Scientist: A single tryptophan stands among the phenylalanines and charged residues of this helical site. The target is a putative CipC-like antibiotic response protein from Ascomycota, and the binder is a 79-residue minibinder.

Target: MAWGWEQSDEAHREVYGERRHESSLSHELIAGAASFAGMKAWEDHQRKEGKPVSHAFAKEALAGFVGAEVDKLIETKGLDEADKIRARRHAKENAERMYDEHYVDRHGAPEYDPGRYPPHERFDRPVDRW

Starting binder: SEEERKEAFRDFAEEVREILRRESDPRKRRDKIFAVLARYQALTDDEKLTKKQISLVMDIMMLIYDGDDNYEAVFEKHL

This is the structural model for those sequences.
């Protein structure tokens, strides 16, 4: 199932949040959380650099970071091997979709350019809106 | 501690360097490097260490993407 920015943000909060009870996690929930966290990790680094890169490079790097984040999560969860494979695949597909939705569809960006296009607002969403 | 972080980063960097010495295919380099990244990040919650590891990996990814095989300069920068 394809997840958007909202669902991935919620998955990230559930998986990485300070919850008292971490239940068994589905491969979809892990995929959503990892796609959000992996994208944030790459964005945080790349925006310090400030240099534009092609969409092809950005997606390749994003897939790598997201895959690493999935691998980190599944080391600590009780997933069988088939679900680990599904989590890896879904996370990469979801992250690429999130990238396209934000940069390609919403902003019409011809390339990833941190000087012209802001990161998705969910990366900076505060808990308290006072 | 700071000393433990420096030692852990040095260990990570050496594994990445060895991958580059032994593997010449850009896609295999990428896959192996991110596998090492995942393994090391699973061993720690230290965000400063994690950010240093990511910074190294991204510099290497750019070299691989550009077809520039002067990766030792990246290690000199980070170590």

What do we have to go on?

Colleague: Every structure and every rise or fall in binding is computed, with no experimental confirmation. The binder starts with its second and third helices against a patch that includes the target's Trp42, Phe57 and Phe65.

Scientist: Take the binder mutation Gln41→Met. The glutamine only grazes the target's Lys72.

Colleague: Predicted affinity decreases sharply, and the mutant has no reliable docked arrangement. Losing so faint a contact hardly explains that. The starting design remains the running best.

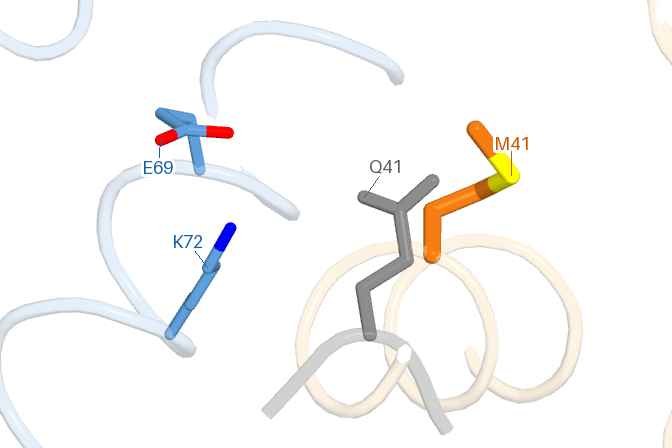
Gln41→Met overlaid on the earlier pose near the target's Glu69 and Lys72, with the old side chain gray, the new one orange and target residues blue. The close-ups each come from a single predicted structure, whose polar contacts are dashed; the text follows the consensus of the predictions, so the two can differ.

Scientist: What about Arg30→Thr + Gln41→Met + Gln53→Tyr + Ser55→Gly? Arg30 forms a salt bridge with the target's Glu60, Gln41 and Ser55 brush its Lys72 and His45, and Gln53 has no lasting contact.

Colleague: The modelled interaction gets stronger, making this the running best. Met41 now lies against Lys72, Gly55 stays at the edge of His45, and neither Thr30 nor Tyr53 engages the target. The binder's Val57 gains the target's Phe65, while its Ile54 leaves His45. Since methionine alone fares badly, its effect seems to depend on the accompanying mutations.

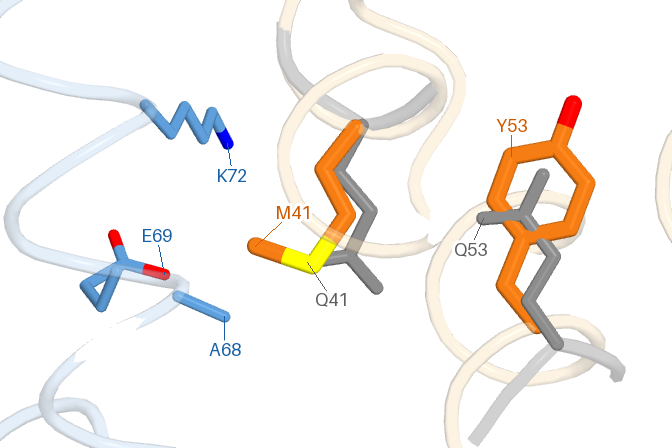
Gln41→Met and Gln53→Tyr, shown with the target's Ala68, Glu69 and Lys72.

Scientist: From there, consider Phe34→Met + Met41→Ile + Ala42→Leu + Met62→Phe. In order, the old residues rest on the target's Gly64 and Phe65; Lys72; Lys72 and Glu75; and Lys51, Val53 and Phe57.

Colleague: Predicted binding is greatly reduced, with no trustworthy placement. All the replacements are hydrophobic, so shape may be the trouble, but no single one can be blamed.

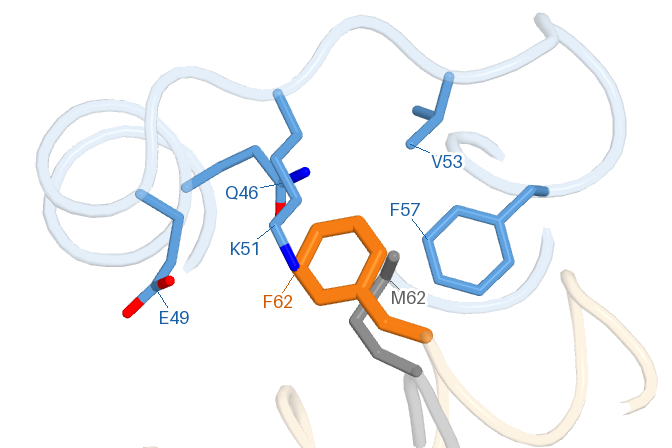
Met62→Phe, shown with the target's Gln46, Glu49, Lys51, Val53 and Phe57.

Scientist: And Met41→Ala + Val57→Glu + Met58→Leu + Tyr65→His? Met41 contacts the target's Lys72, Val57 its Phe65, and Met58 its Trp42, His45 and Phe65. Tyr65 lies on its Phe57 and hydrogen-bonds to Ser54.

Colleague: Predicted affinity is much lower. Leu58 keeps the same partners, and His65 stays on Phe57 while hydrogen-bonding to Glu60. But Ala41 scarcely reaches Lys72, the binder's Ala42 loses it, and Glu57 holds nothing. Thinner nonpolar contact is a plausible cause.

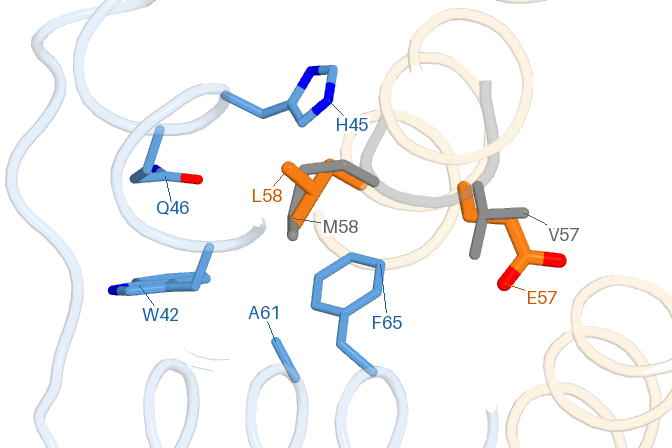
Met58→Leu and Val57→Glu, shown with the target's Trp42, His45, Gln46, Ala61 and Phe65.

Scientist: How does Met61→Tyr fare? The methionine sits against the target's Phe57 and Ala61.

Colleague: The modelled interaction gets weaker. Tyrosine keeps both and adds Glu60. Elsewhere the binder's Met41 reaches the target's Ala68, and its Asp59 hydrogen-bonds to His45. These added contacts leave the decline unexplained.

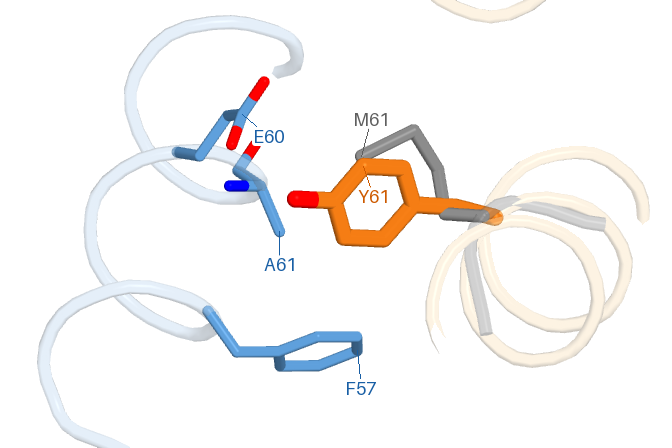
Met61→Tyr beside the target's Phe57, Glu60 and Ala61.

Scientist: Met58→Glu changes the residue nestled among the target's Trp42, His45 and Phe65. What happens?

Colleague: Predicted affinity decreases steeply, and no dependable complex emerges. A carboxylate among those rings would probably give up its water with little compensation, whereas methionine is flexible and easily buried.

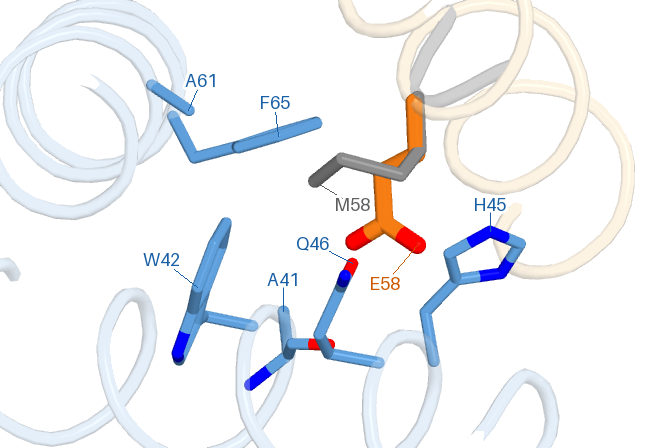
Met58→Glu overlaid on the earlier pose near the target's Trp42, His45 and Phe65.

Scientist: And Phe34→Leu, where the ring covers the target's Gly64 and Phe65?

Colleague: Predicted binding is reduced. Leucine retains Gly64 but loses Phe65, and the binder's Met41 and Ala42 come off Lys72. Its Arg27 gains a salt bridge with the target's Glu60, though Asp31 also approaches that like charge. Glycine leaves a flat spot on a helix, and a broad ring probably spans from there to Phe65 better than leucine can.

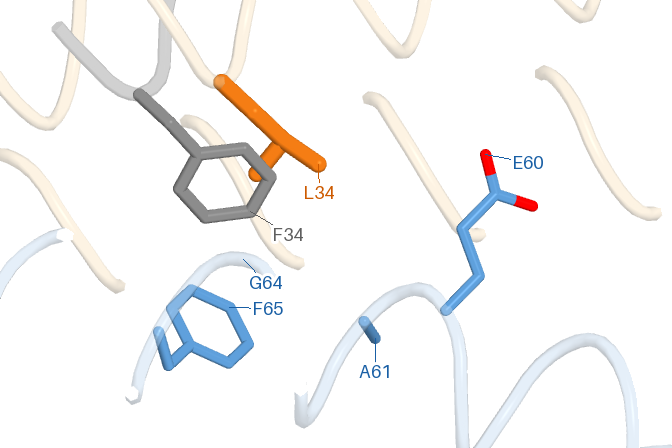
Phe34→Leu beside the target's Gly64 and Phe65.

Scientist: Gly55→Ser restores the starting residue. The glycine only skims the target's His45.

Colleague: Predicted binding is essentially unchanged. Serine skims His45 too, so either small residue seems acceptable, and glycine is unlikely to account for the earlier gain. The running best keeps Gly55.

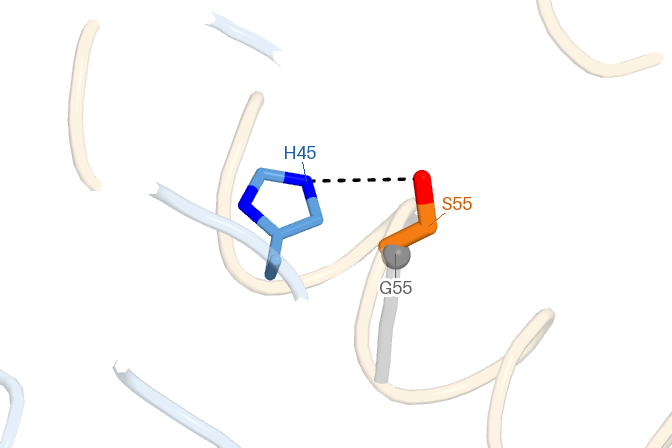
Gly55→Ser beside the target's His45.

Scientist: What does Leu37→Arg do? The leucine leans on the target's Phe65 and Ala68.

Colleague: The modelled interaction gets far weaker, and the binder's position becomes uncertain. Neither partner can balance a positive charge, so the likely cost is putting a long, charged side chain on a nonpolar surface.

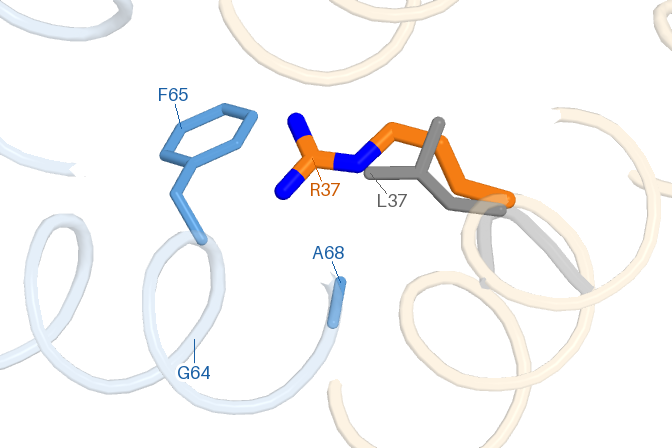
Leu37→Arg overlaid on the earlier pose near the target's Gly64, Phe65 and Ala68.

Scientist: Then take Phe34→Ile + Gly55→Asn + Tyr65→Phe + Lys77→Ser. Phe34 covers the target's Gly64 and Phe65, and Tyr65 meets its Ser54 and Phe57. Gly55 and Lys77 lightly touch its His45 and Glu49, respectively.

Colleague: Predicted affinity falls a long way, without a convincing binding mode. Removing the ring at 34 is a suspect, given the leucine result, but the other mutations may contribute, including the loss of tyrosine's hydroxyl.

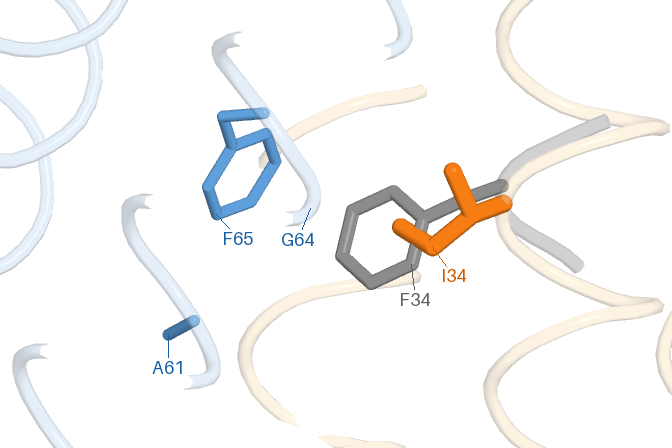
Phe34→Ile beside the target's Ala61, Gly64 and Phe65.

Scientist: What about Ala38→Ile? The alanine fits against the target's Ala68 and Asp71.

Colleague: Predicted affinity is far lower. Isoleucine keeps both partners and the binder's Met41 gains Ala68, but its Ala42 loses Lys72 and its Met61 loses Ala61. The branched side chain may be wedging the helices apart.

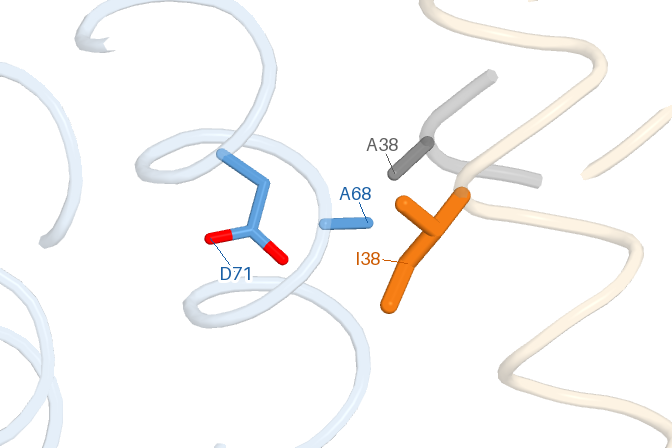
Ala38→Ile beside the target's Ala68 and Asp71.

Scientist: And Ala38→Gly, at that same spot against Ala68 and Asp71?

Colleague: Predicted affinity increases, and this becomes the running best. Glycine makes only glancing contact with the target's Ala68, Asp71 and Lys72. Together with the isoleucine result, this suggests that space is tight, and that a closer approach is worth glycine's usual cost to helix stability.

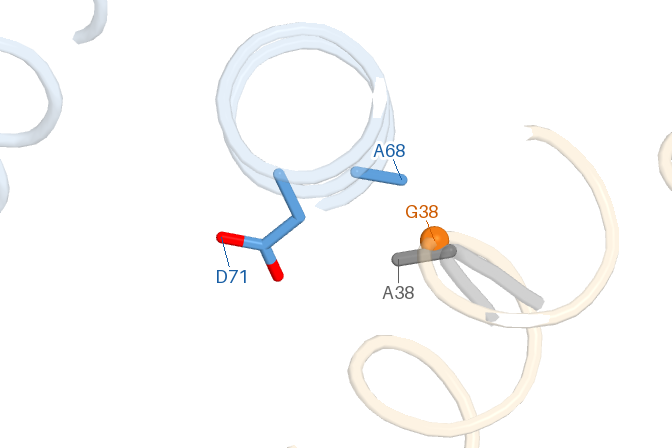
Ala38→Gly beside the target's Ala68 and Asp71.

Scientist: With Gly38 in place, try Ile54→Trp. The isoleucine touches the target's Phe65.

Colleague: Here the modelled interaction gets weaker. Tryptophan keeps Phe65 and extends to the target's own Gly38 and Ala41. The contacts offer no clear reason, though the large ring may fit awkwardly.

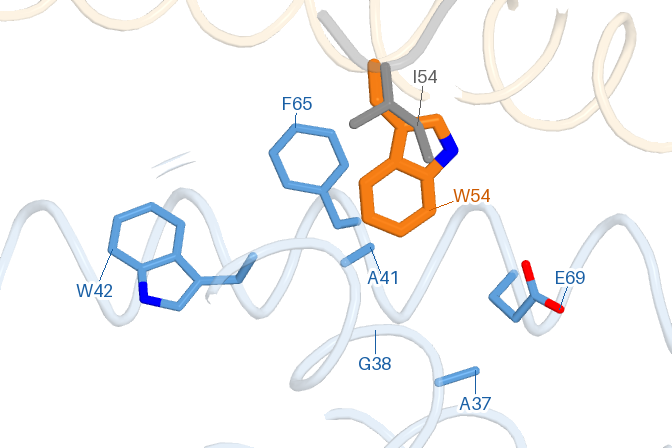
Ile54→Trp beside the target's Gly38, Ala41 and Phe65.

Scientist: What does Leu37→Arg do in this background? The leucine still rests on the target's Phe65 and Ala68.

Colleague: Predicted binding is again heavily reduced, with no credible docking. The neighbouring glycine does not rescue it, which supports the idea that charge is unwelcome here.

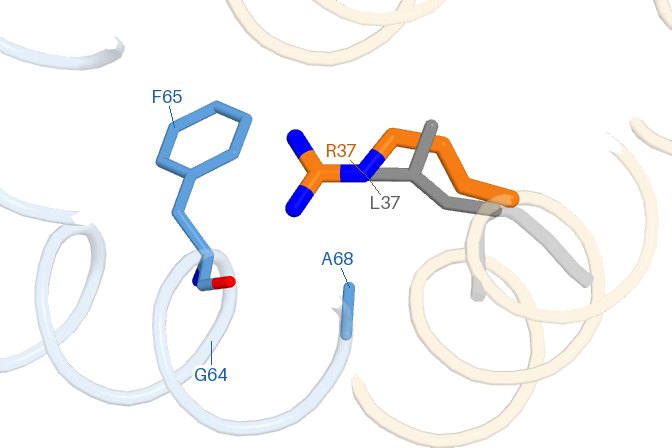
Leu37→Arg overlaid on the running best's pose near the target's Gly64, Phe65 and Ala68.

Scientist: Consider Thr44→Val + Glu47→Lys + Met61→Lys + Lys77→Glu. Thr44, in a loop, grazes the target's Lys72, and Met61 lies on its Phe57. The other two have no persistent contact.

Colleague: Predicted affinity decreases greatly, and the complex is poorly defined. Lys61 puts a charge where the only substantial contact among these positions was, so it is a reasonable suspect. The charge reversals or the loop change could also matter.

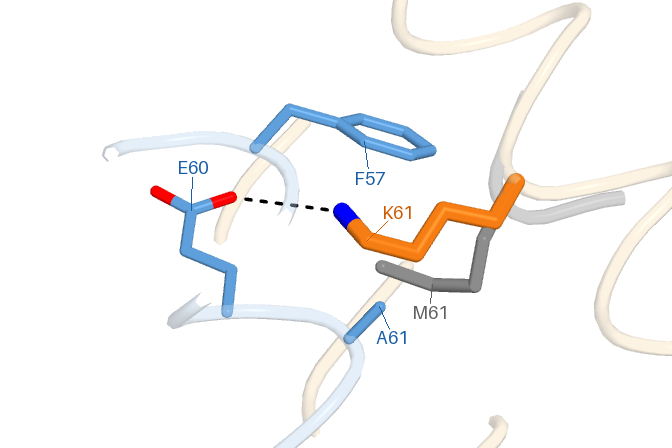
Met61→Lys beside the target's Phe57, Glu60 and Ala61.

Scientist: What of Ala35→Arg? That alanine makes no regular contact with the target.

Colleague: Predicted binding is improved, and the running best takes on Arg35. It forms a salt bridge with the target's Asp71 and lies along Arg88, despite their like charges. The binder's Ile54 regains His45, Met58 reaches Ala61 and Met61 reaches Glu60, while its Val57 and Met62 let go of the target's Phe65 and Val53. Arginine probably suits this polar rim because it finds an acidic partner there.

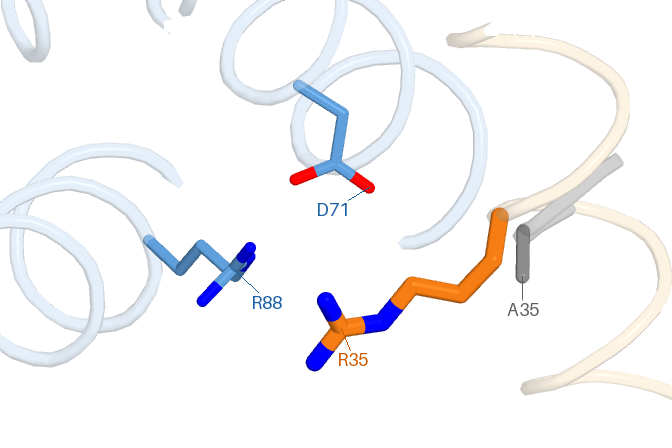
Ala35→Arg beside the target's Asp71 and Arg88.

Scientist: And Phe34→Ile + Leu37→Ile + Gly38→Tyr + Lys51→Glu? Phe34 and Leu37 share the target's Phe65, along with Gly64 and Ala68 respectively. Gly38 skims its Ala68, Asp71 and Lys72, and Lys51 sits near the like charge of its Lys48.

Colleague: The modelled interaction is much weaker, and no placement is reliable. Tyrosine at the cramped position 38 and the missing ring at 34 are both likely liabilities. Any effect of Glu51 is hidden among them.

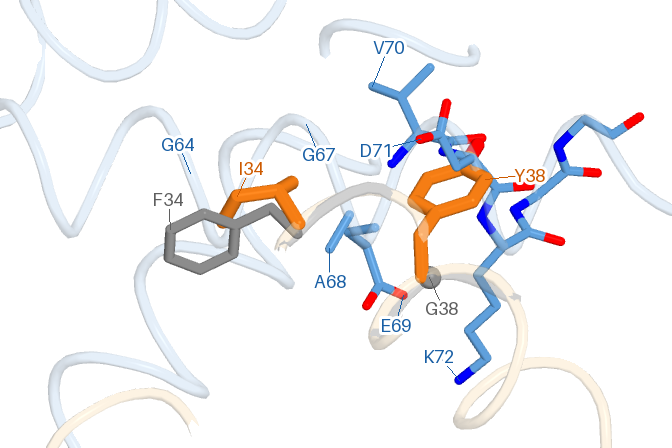
Gly38→Tyr and Phe34→Ile overlaid on the earlier pose near the target's Gly64, Ala68, Asp71 and Lys72.

Scientist: How about Glu2→Lys + Lys51→Glu + Met61→Tyr + Tyr65→His? Glu2 has no stable contact, and Lys51 is near the target's Lys48. Met61 and Tyr65 both meet its Phe57 and Glu60, and Met61 also its Ala61.

Colleague: Predicted affinity is higher, so this becomes the running best. Glu51 turns a repulsion into a salt bridge with Lys48. Tyr61 keeps methionine's partners and hydrogen-bonds to Glu60 and the backbone of Phe57. His65 stays on Phe57, and Lys2 remains unengaged. The binder's Leu37 loses Phe65, Met41 loses Ala68, and Met58 loses Trp42. Tyr61 alone lowers predicted affinity in an earlier background, so perhaps the smaller His65 makes room for it, but these mutations cannot be credited separately.

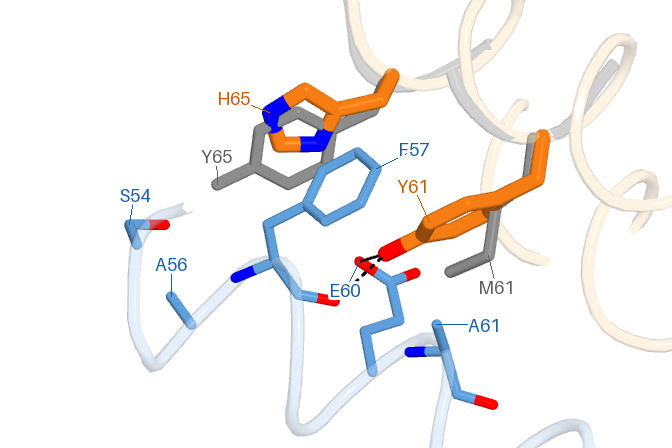
Met61→Tyr and Tyr65→His beside the target's Phe57, Glu60 and Ala61.

Scientist: Which design comes out best overall?

Colleague: That last mutant, with a confidently modelled interface and much higher predicted affinity than the start. It carries Glu2→Lys + Arg30→Thr + Ala35→Arg + Ala38→Gly + Gln41→Met + Lys51→Glu + Gln53→Tyr + Ser55→Gly + Met61→Tyr + Tyr65→His.

Final binder: SKEERKEAFRDFAEEVREILRRESDPRKRTDKIFRVLGRYMALTDDEKLTEKYIGLVMDIYMLIHDGDDNYEAVFEKHL

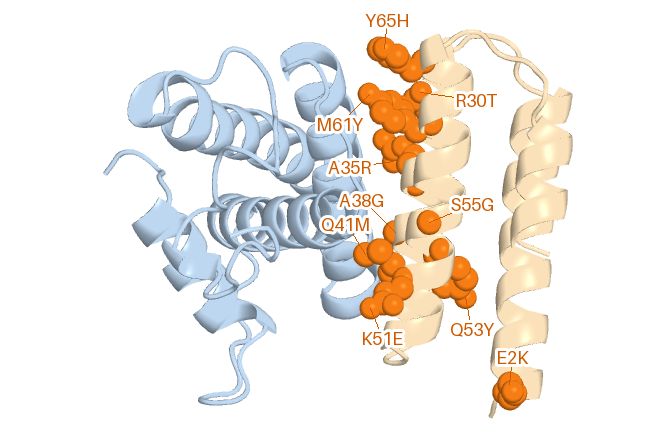
The whole final complex, with the target pale blue, the binder pale orange and side chains that differ from the start as orange spheres.

Scientist: So what does this target want from a binder?

Colleague: The predictions favor a nonpolar core around the target's Phe65 and Phe57. On the binder, that means an aromatic ring at 34 over Gly64 and Phe65, leucine at 37 against Ala68, and medium-sized hydrophobic residues at 54 and 58. Tyr61, Met62 and His65 cover Phe57, although tyrosine at 61 is favored only in combination. Position 38 does best as glycine, and Met41, whose value also depends on context, joins Ala42 against the target's Lys72.

Charge appears to belong at the rim. Glu51 pairs with the target's Lys48, and Arg35 lies along its Arg88, though the bridge to Asp71 does not persist in the final model. The predictions argue against arginine at 37, glutamate at 58, bulk at 38, tryptophan at 54 and giving up the ring at 34.